Residue replacements in a minibinder against ribosomal protein bS6

The target was small ribosomal subunit protein bS6 from Clostridia.

Target sequence: MRKYECLYIIDAELEEDAIQAEVDKYAQLLEKHECEEVSIDAWGKRRLAYEIRKKREGYYVLMEYNGPADFVSELERLMGIDEKVMKYLVTKKEK

Starting binder sequence: GEEEEALAFIVEEMEETRPVAKRLIRRLLRARADEDDGDGDDDDDAIDDFRFFMEFLYEKYLRRKYGDDYEVDEDLLDRLTRKGRIIARRWLQ

The predicted pose of the binder on its target:
Amino acid sequence: MRKYECLYIIDAELEEDAIQAEVDKYAQLLEKHECEEVSIDAWGKRRLAYEIRKKREGYYVLMEYNGPADFVSELERLMGIDEKVMKYLVTKKEK
Amino acid sequence: GEEEEALAFIVEEMEETRPVAKRLIRRLLRARADEDDGDGDDDDDAIDDFRFFMEFLYEKYLRRKYGDDYEVDEDLLDRLTRKGRIIARRWLQ
């Protein structure tokens, strides 16, 4: 079990309910995969520093959790195929 | 000042996530080498990914210091991104 941080960007043009559904989707995914000490911090709609898919805004969400190392690949795979997720970054804390 | 405090926080965070920082900077250096050949179109994703990482760390700093009520200083982020590249590049040596 290691500490991870995942920052991801949801398409801000989605309705509020759809954005919340995406947040809930990944929160439930963490719970399903034995992740512990889960913290979800929605940073909200923010102007992008650069354009993604011709969009200049995104909805930023930070997830922090303790989890198994083999879950990271699955998280990245699911976010990579999710059309509502514009960008994601998973970091592993060494301590 | 503000830049020095932010950089110190970012360096500490980069060291705690060193494999990610090294991966991102390797991709960036490869992309910049190709641009020197006059291509111009390639690897905007590598540049954007490193900047996204730096933005993540900078905003963590801002949120820890100022809470939810902060604005991103884009000029400062640009300077921090440049300095972060230099630091991460040294880790590849």

Nothing here was measured experimentally; all structures and effects on binding were predicted by computation.

1. Replacing binder Glu15 with Lys and Lys60 with Arg made a far poorer predicted binder than the starting design, which remained the reference. In helix 1, Glu15 had only grazed target Glu94. In helix 3, Lys60 had formed a salt bridge with target Glu5 and lain against Trp43. The variant could not be placed reliably on the target, so neither replacement could be singled out.

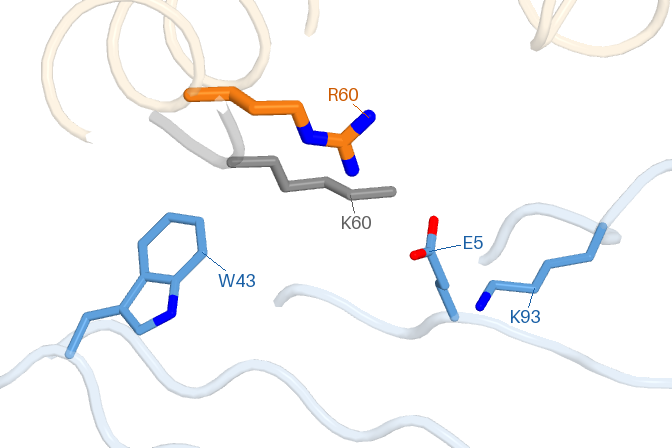
Lys60 to Arg is shown near target Glu5, Trp43 and Lys93, with the old side chain gray, the new one orange and target residues blue. In every panel, a dashed line is a polar contact in that particular model; a bond that most other predictions lack is treated as absent in the text.

2. The next variant combined Val20 to Glu, Asp49 to Trp, Phe52 to Ile and Tyr70 to Phe. It underperformed badly in silico and was dropped, having no dependable binding geometry. Phe52, in helix 3, had rested on the target's strands at Leu7, Ile9, Lys87, Tyr88 and Leu89, while Asp49 paired with target Lys87. Losing that broad ring contact or the charge pair may have mattered, although the other replacements could also have contributed.

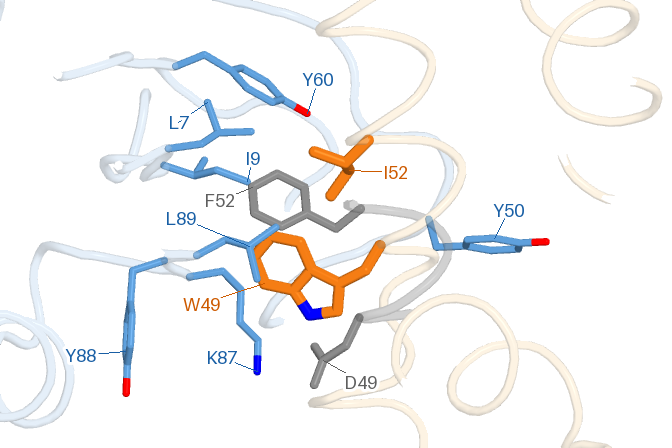
Phe52 to Ile and Asp49 to Trp are shown with target residues including Leu7, Ile9, Lys87 and Leu89.

3. Pro19 to Ser with Phe56 to Met outperformed the reference in silico and took its place. At the start of helix 2, proline had hardly reached target Glu94, whereas serine hydrogen-bonded to it, including through the backbone. Met56 kept the contact with target Leu7, left Glu5, Trp43 and Leu62, and reached Thr91. Either the new hydrogen bonding or the more flexible side chain could have explained the gain.

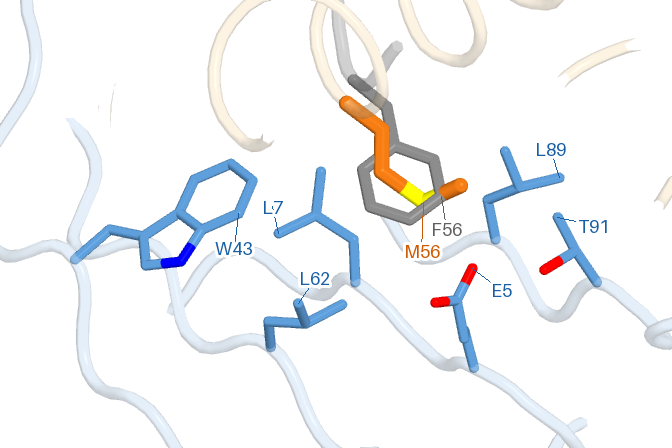
Phe56 to Met is shown among target Glu5, Leu7, Trp43, Leu62, Leu89 and Thr91.

4. Glu59 to Met, alone, was expected to help binding, and this variant became the reference. The helix 3 glutamate had touched target Trp43 and formed a salt bridge with Arg46. Methionine lay against both and also reached target Tyr60, while binder Glu55 and Glu74 took up pairing with Arg46. A flexible, nonpolar chain apparently suited this aromatic patch better than a charge did.

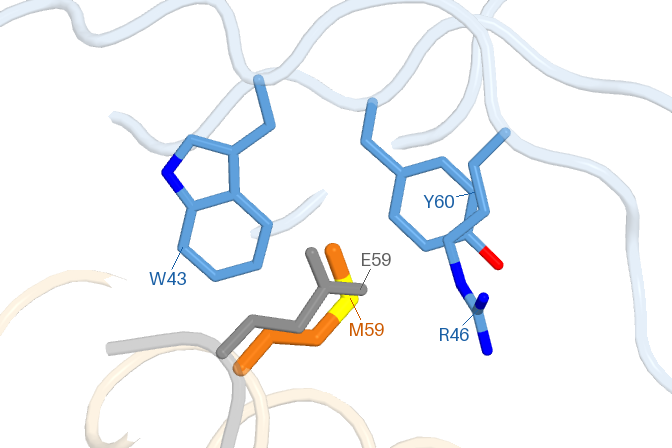
Glu59 to Met is shown beside target Trp43, Arg46 and Tyr60.

5. With Glu13 to Pro and Glu16 to Arg, the design was a poorer predicted binder, and the reference stood. Both helix 1 glutamates had formed salt bridges with target Lys93, and Glu16 also with Lys95. These disappeared, although the backbone hydrogen bond from position 16 to target Glu94 survived. Arginine probably suited the lysine-rich tail poorly, and proline may have disturbed the helix.

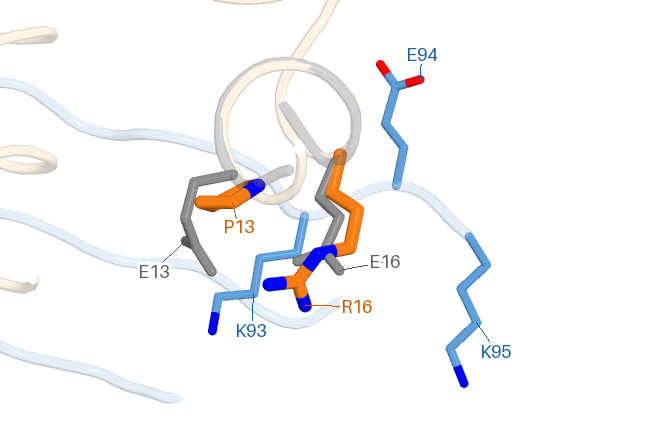
Glu16 to Arg and Glu13 to Pro are shown near target Lys93, Glu94 and Lys95.

6. Val20 to Ile and Arg51 to Glu together underperformed in silico and were not kept. Isoleucine touched target Thr91 as valine had, but binder Thr17 lost its contact there. Position 51 stayed at the margin, brushing target Tyr50 instead of Ala49. These small shifts did not clearly explain the outcome.

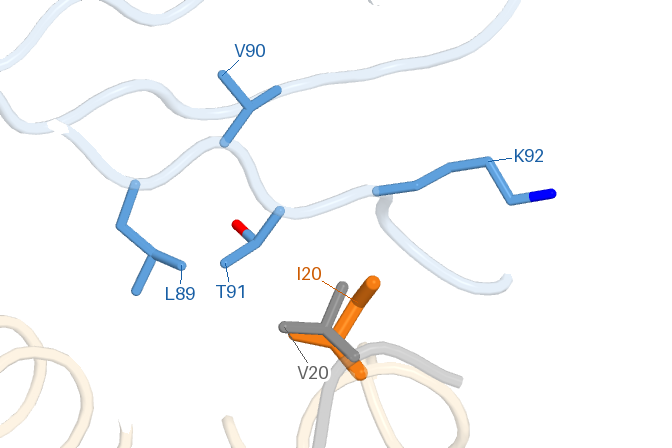
Val20 to Ile is shown against the target strand from Leu89 to Lys92.

7. Replacing Asp48 with Tyr and Glu74 with Phe gave a better predicted binder, which became the reference. Tyr48 kept the contact with target Tyr50. In helix 4, Phe74 gave up the salt bridge to target Arg46 and spread across Arg47, Leu48 and Ala49, while binder Tyr70 settled against Arg46. Added aromatic surface plausibly outweighed the lost charge pairing, though the two replacements were not tested separately.

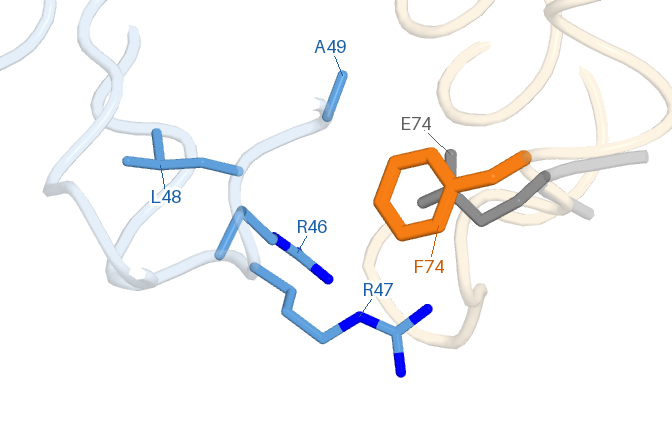
Glu74 to Phe is shown beside target Arg46, Arg47, Leu48 and Ala49.

8. A variant carrying Glu16 to Asp, Phe52 to Met, Glu55 to Gly and Met59 to Leu was expected to hurt binding severely and was discarded. No reliable complex emerged. Glu55 had hydrogen-bonded to target Tyr60 and lain against it, which glycine had no side chain to do. The Phe52 ring was also gone again. Altering so much of helix 3 may have undermined the interface, but the cause could not be isolated.

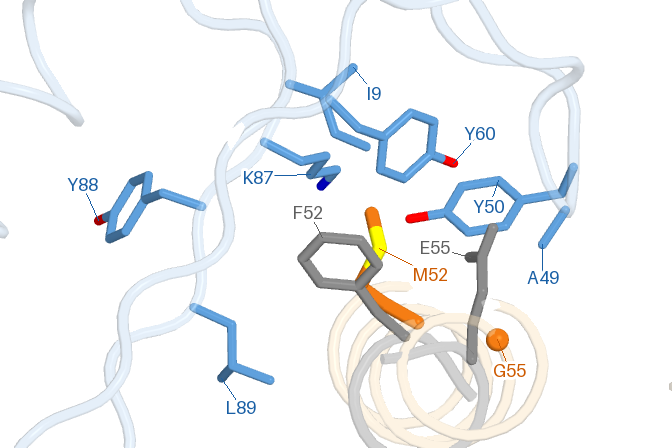
Phe52 to Met and Glu55 to Gly are shown with target residues including Ile9, Tyr60, Lys87 and Leu89.

9. Glu55 to Arg with Met59 to Lys fell far below the reference in silico and was set aside. Both original residues had contacted target Tyr60, and Met59 also Trp43. The variant's position on the target was uncertain, but placing positive charges near target Arg46 offered a plausible explanation through repulsion.

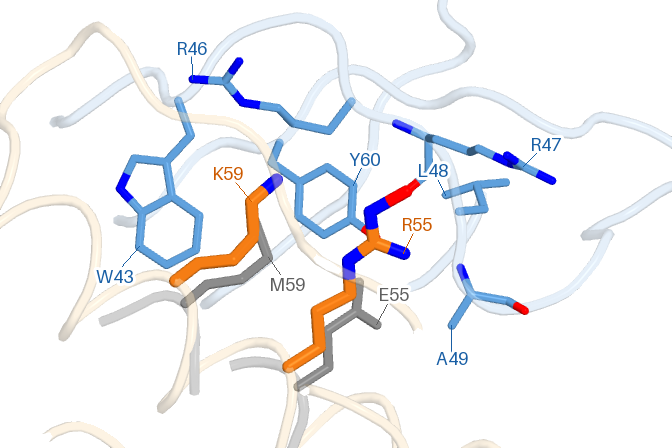
Met59 to Lys and Glu55 to Arg are shown near target Trp43, Arg46, Arg47 and Tyr60.

10. Ser19 to Tyr and Met56 to Lys produced a poorer predicted binder, leaving the reference unchanged. Tyr19 retained only the backbone hydrogen bond to target Glu94. Lys56 still touched target Leu7, formed a salt bridge with Glu5 and hydrogen-bonded to Thr91, while binder Phe53 lost its Thr91 contact. The new polar interactions perhaps failed to repay the cost of putting a charge beside leucine, or of losing the serine.

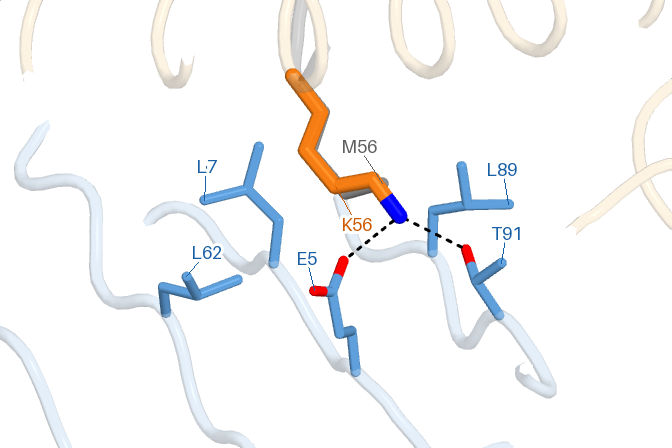
Met56 to Lys is shown among target Glu5, Leu7, Leu62, Leu89 and Thr91.

11. Glu16 to Asn, paired with Leu24 to Ile, was expected to hurt and was not retained. Asn16 preserved the backbone hydrogen bond to target Glu94. Ile24, in helix 2, lost a faint contact with target Leu89, and binder Met56 slipped off Thr91. Removing a negative charge near the target's lysines, or loosening the packing, could have been responsible.

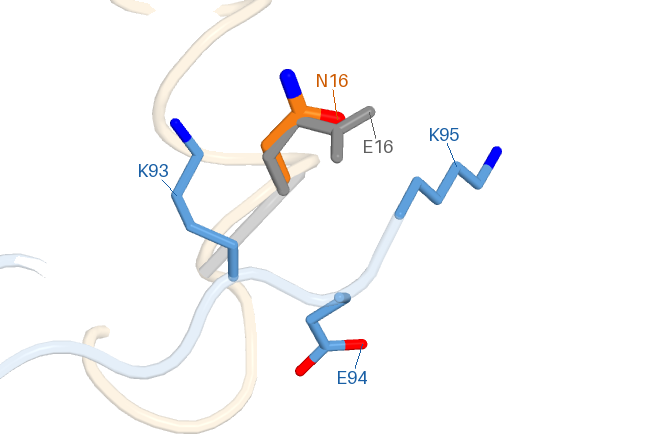
Glu16 to Asn is shown beside target Lys93, Glu94 and Lys95.

12. Replacing both Glu13 and Arg23 with Gln left predicted binding about level, so the reference stayed. Gln13 exchanged a salt bridge with target Lys93 for a hydrogen bond, but also removed a negative charge near target Glu5. Those effects may have cancelled. Arg23 had scarcely touched target Val90, so little contact was lost there.

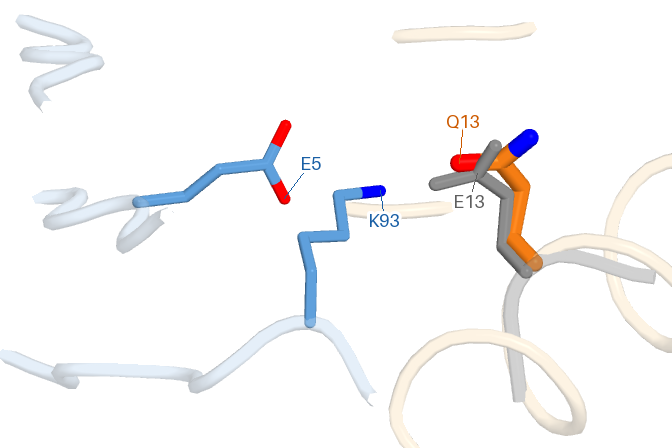
Glu13 to Gln is shown with target Glu5 and Lys93.

13. Arg51 to Lys with Tyr70 to Phe outperformed the reference in silico and was carried forward. Position 51 remained barely in reach of target Ala49. In the binder's loop, Phe70 kept its packing and backbone hydrogen bond with target Arg46 and added contact with Trp43. Binder Asp68 also gained a backbone hydrogen bond to Arg46. This suggested a better seated loop, and that Phe70 alone had probably not caused the loss in variant 2.

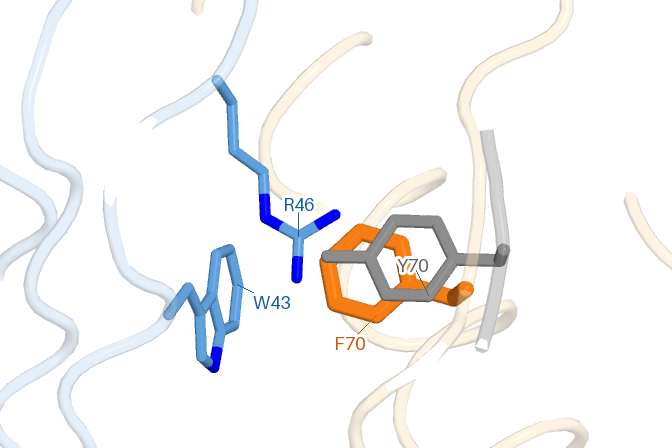
Tyr70 to Phe is shown beside target Trp43 and Arg46.

14. Val20 to Asp and Phe53 to Leu made no clear difference in silico and were not adopted. Asp20 stayed against target Thr91 and added a hydrogen bond to the backbone of Lys92. Leu53 kept target Leu89 but no longer reached Thr91. A polar gain may have offset a packing loss.

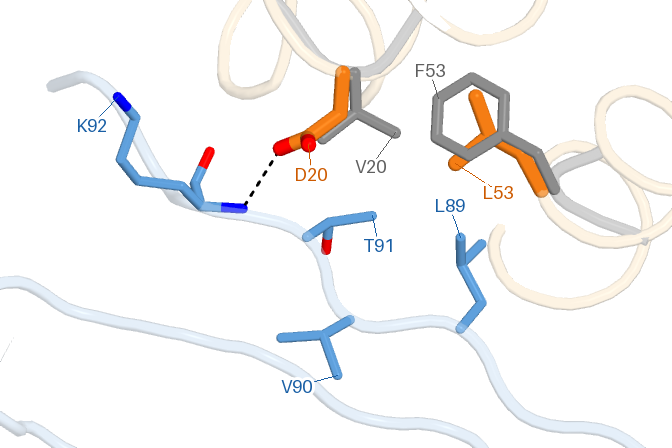
Val20 to Asp and Phe53 to Leu are shown along target Leu89, Val90, Thr91 and Lys92.

15. Together, Glu16 to Asp, Val20 to Asp, Asp68 to Pro and Asp69 to Gly yielded a better predicted binder and a new reference. Asp16 kept its salt bridge with target Lys93 and backbone bond with Glu94, and now also packed against Lys93. Asp20 again bonded to the target's Lys92 backbone, this time with Phe53 intact. In the loop, Pro68 preserved the backbone bond to target Arg46, while position 69 still made no lasting contact. A closer fit to the target's tail or an altered loop shape may have helped.

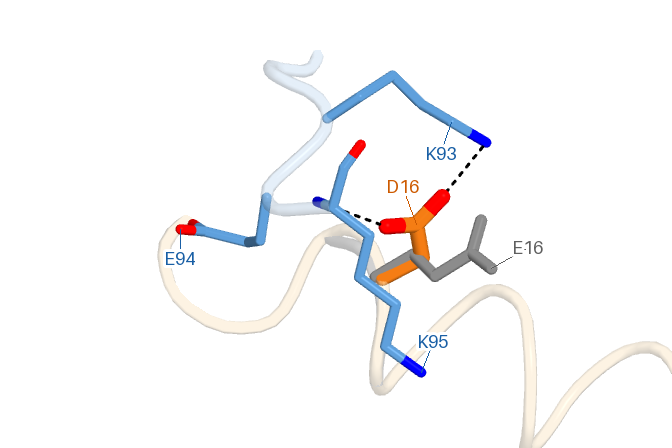
Glu16 to Asp is shown near target Lys93, Glu94 and Lys95.

16. Phe9 to Tyr with Asp45 to Glu performed about the same in silico, and the reference was kept. Neither position, in helices 1 and 3 respectively, contacted the target steadily before or after, consistent with the lack of effect.

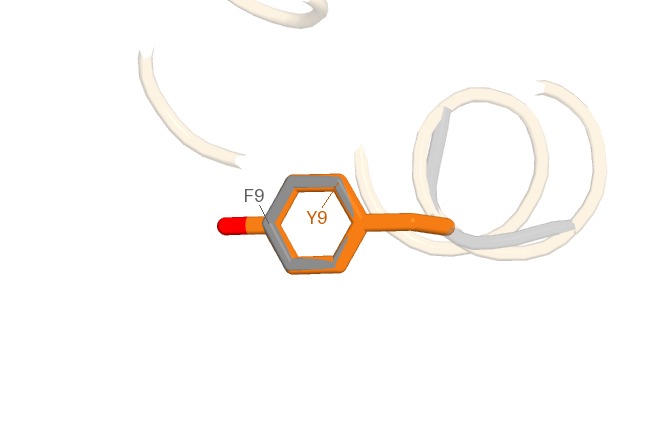
Phe9 to Tyr is shown, with no target residue close enough to be drawn.

Variant 15 was the best overall, a far better predicted binder than the starting design, with a confidently modelled interface.

Final binder sequence: GEEEEALAFIVEEMEDTRSDAKRLIRRLLRARADEDDGDGDDDDDAIYDFKFFMEMLYMKYLRRKYGPGFEVDFDLLDRLTRKGRIIARRWLQ

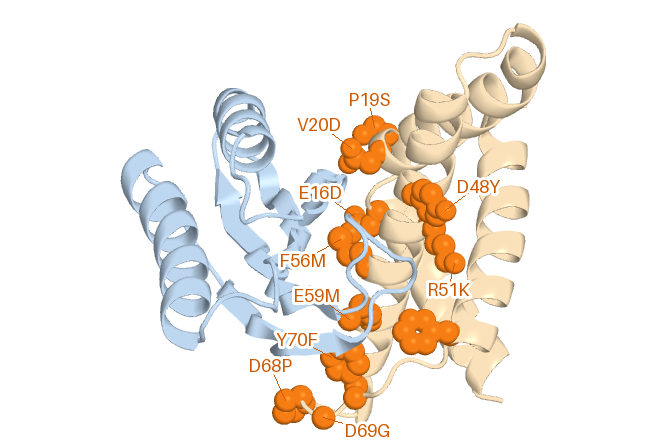
The final complex is shown with the target pale blue, the binder pale orange and side chains that differ from the start as orange spheres.

The predictions favored a largely nonpolar helix 3 across the target's strands: Phe52 over target Leu7, Ile9 and Leu89, Phe53 and Met56 at Thr91, and Met59 against Trp43 and Tyr60. Polar binder residues bordered this core, with Asp49 meeting target Lys87, Glu55 meeting Tyr60, Lys60 meeting Glu5 and Arg63 meeting Asp41.

At one edge, they favored aromatic binder residues at 48, 70 and 74, covering target Trp43 and the stretch from Arg46 to Tyr50. Along the target's tail, they favored an acidic residue at binder position 16, small hydrogen-bonding residues at 19 and 20, and either Glu or Gln at 13.

They argued against removing the Phe52 ring or the Glu55 side chain, and against positive charges at binder positions 16, 55, 56 and 59. These cautions came from combined replacements; only Glu59 to Met was tested alone.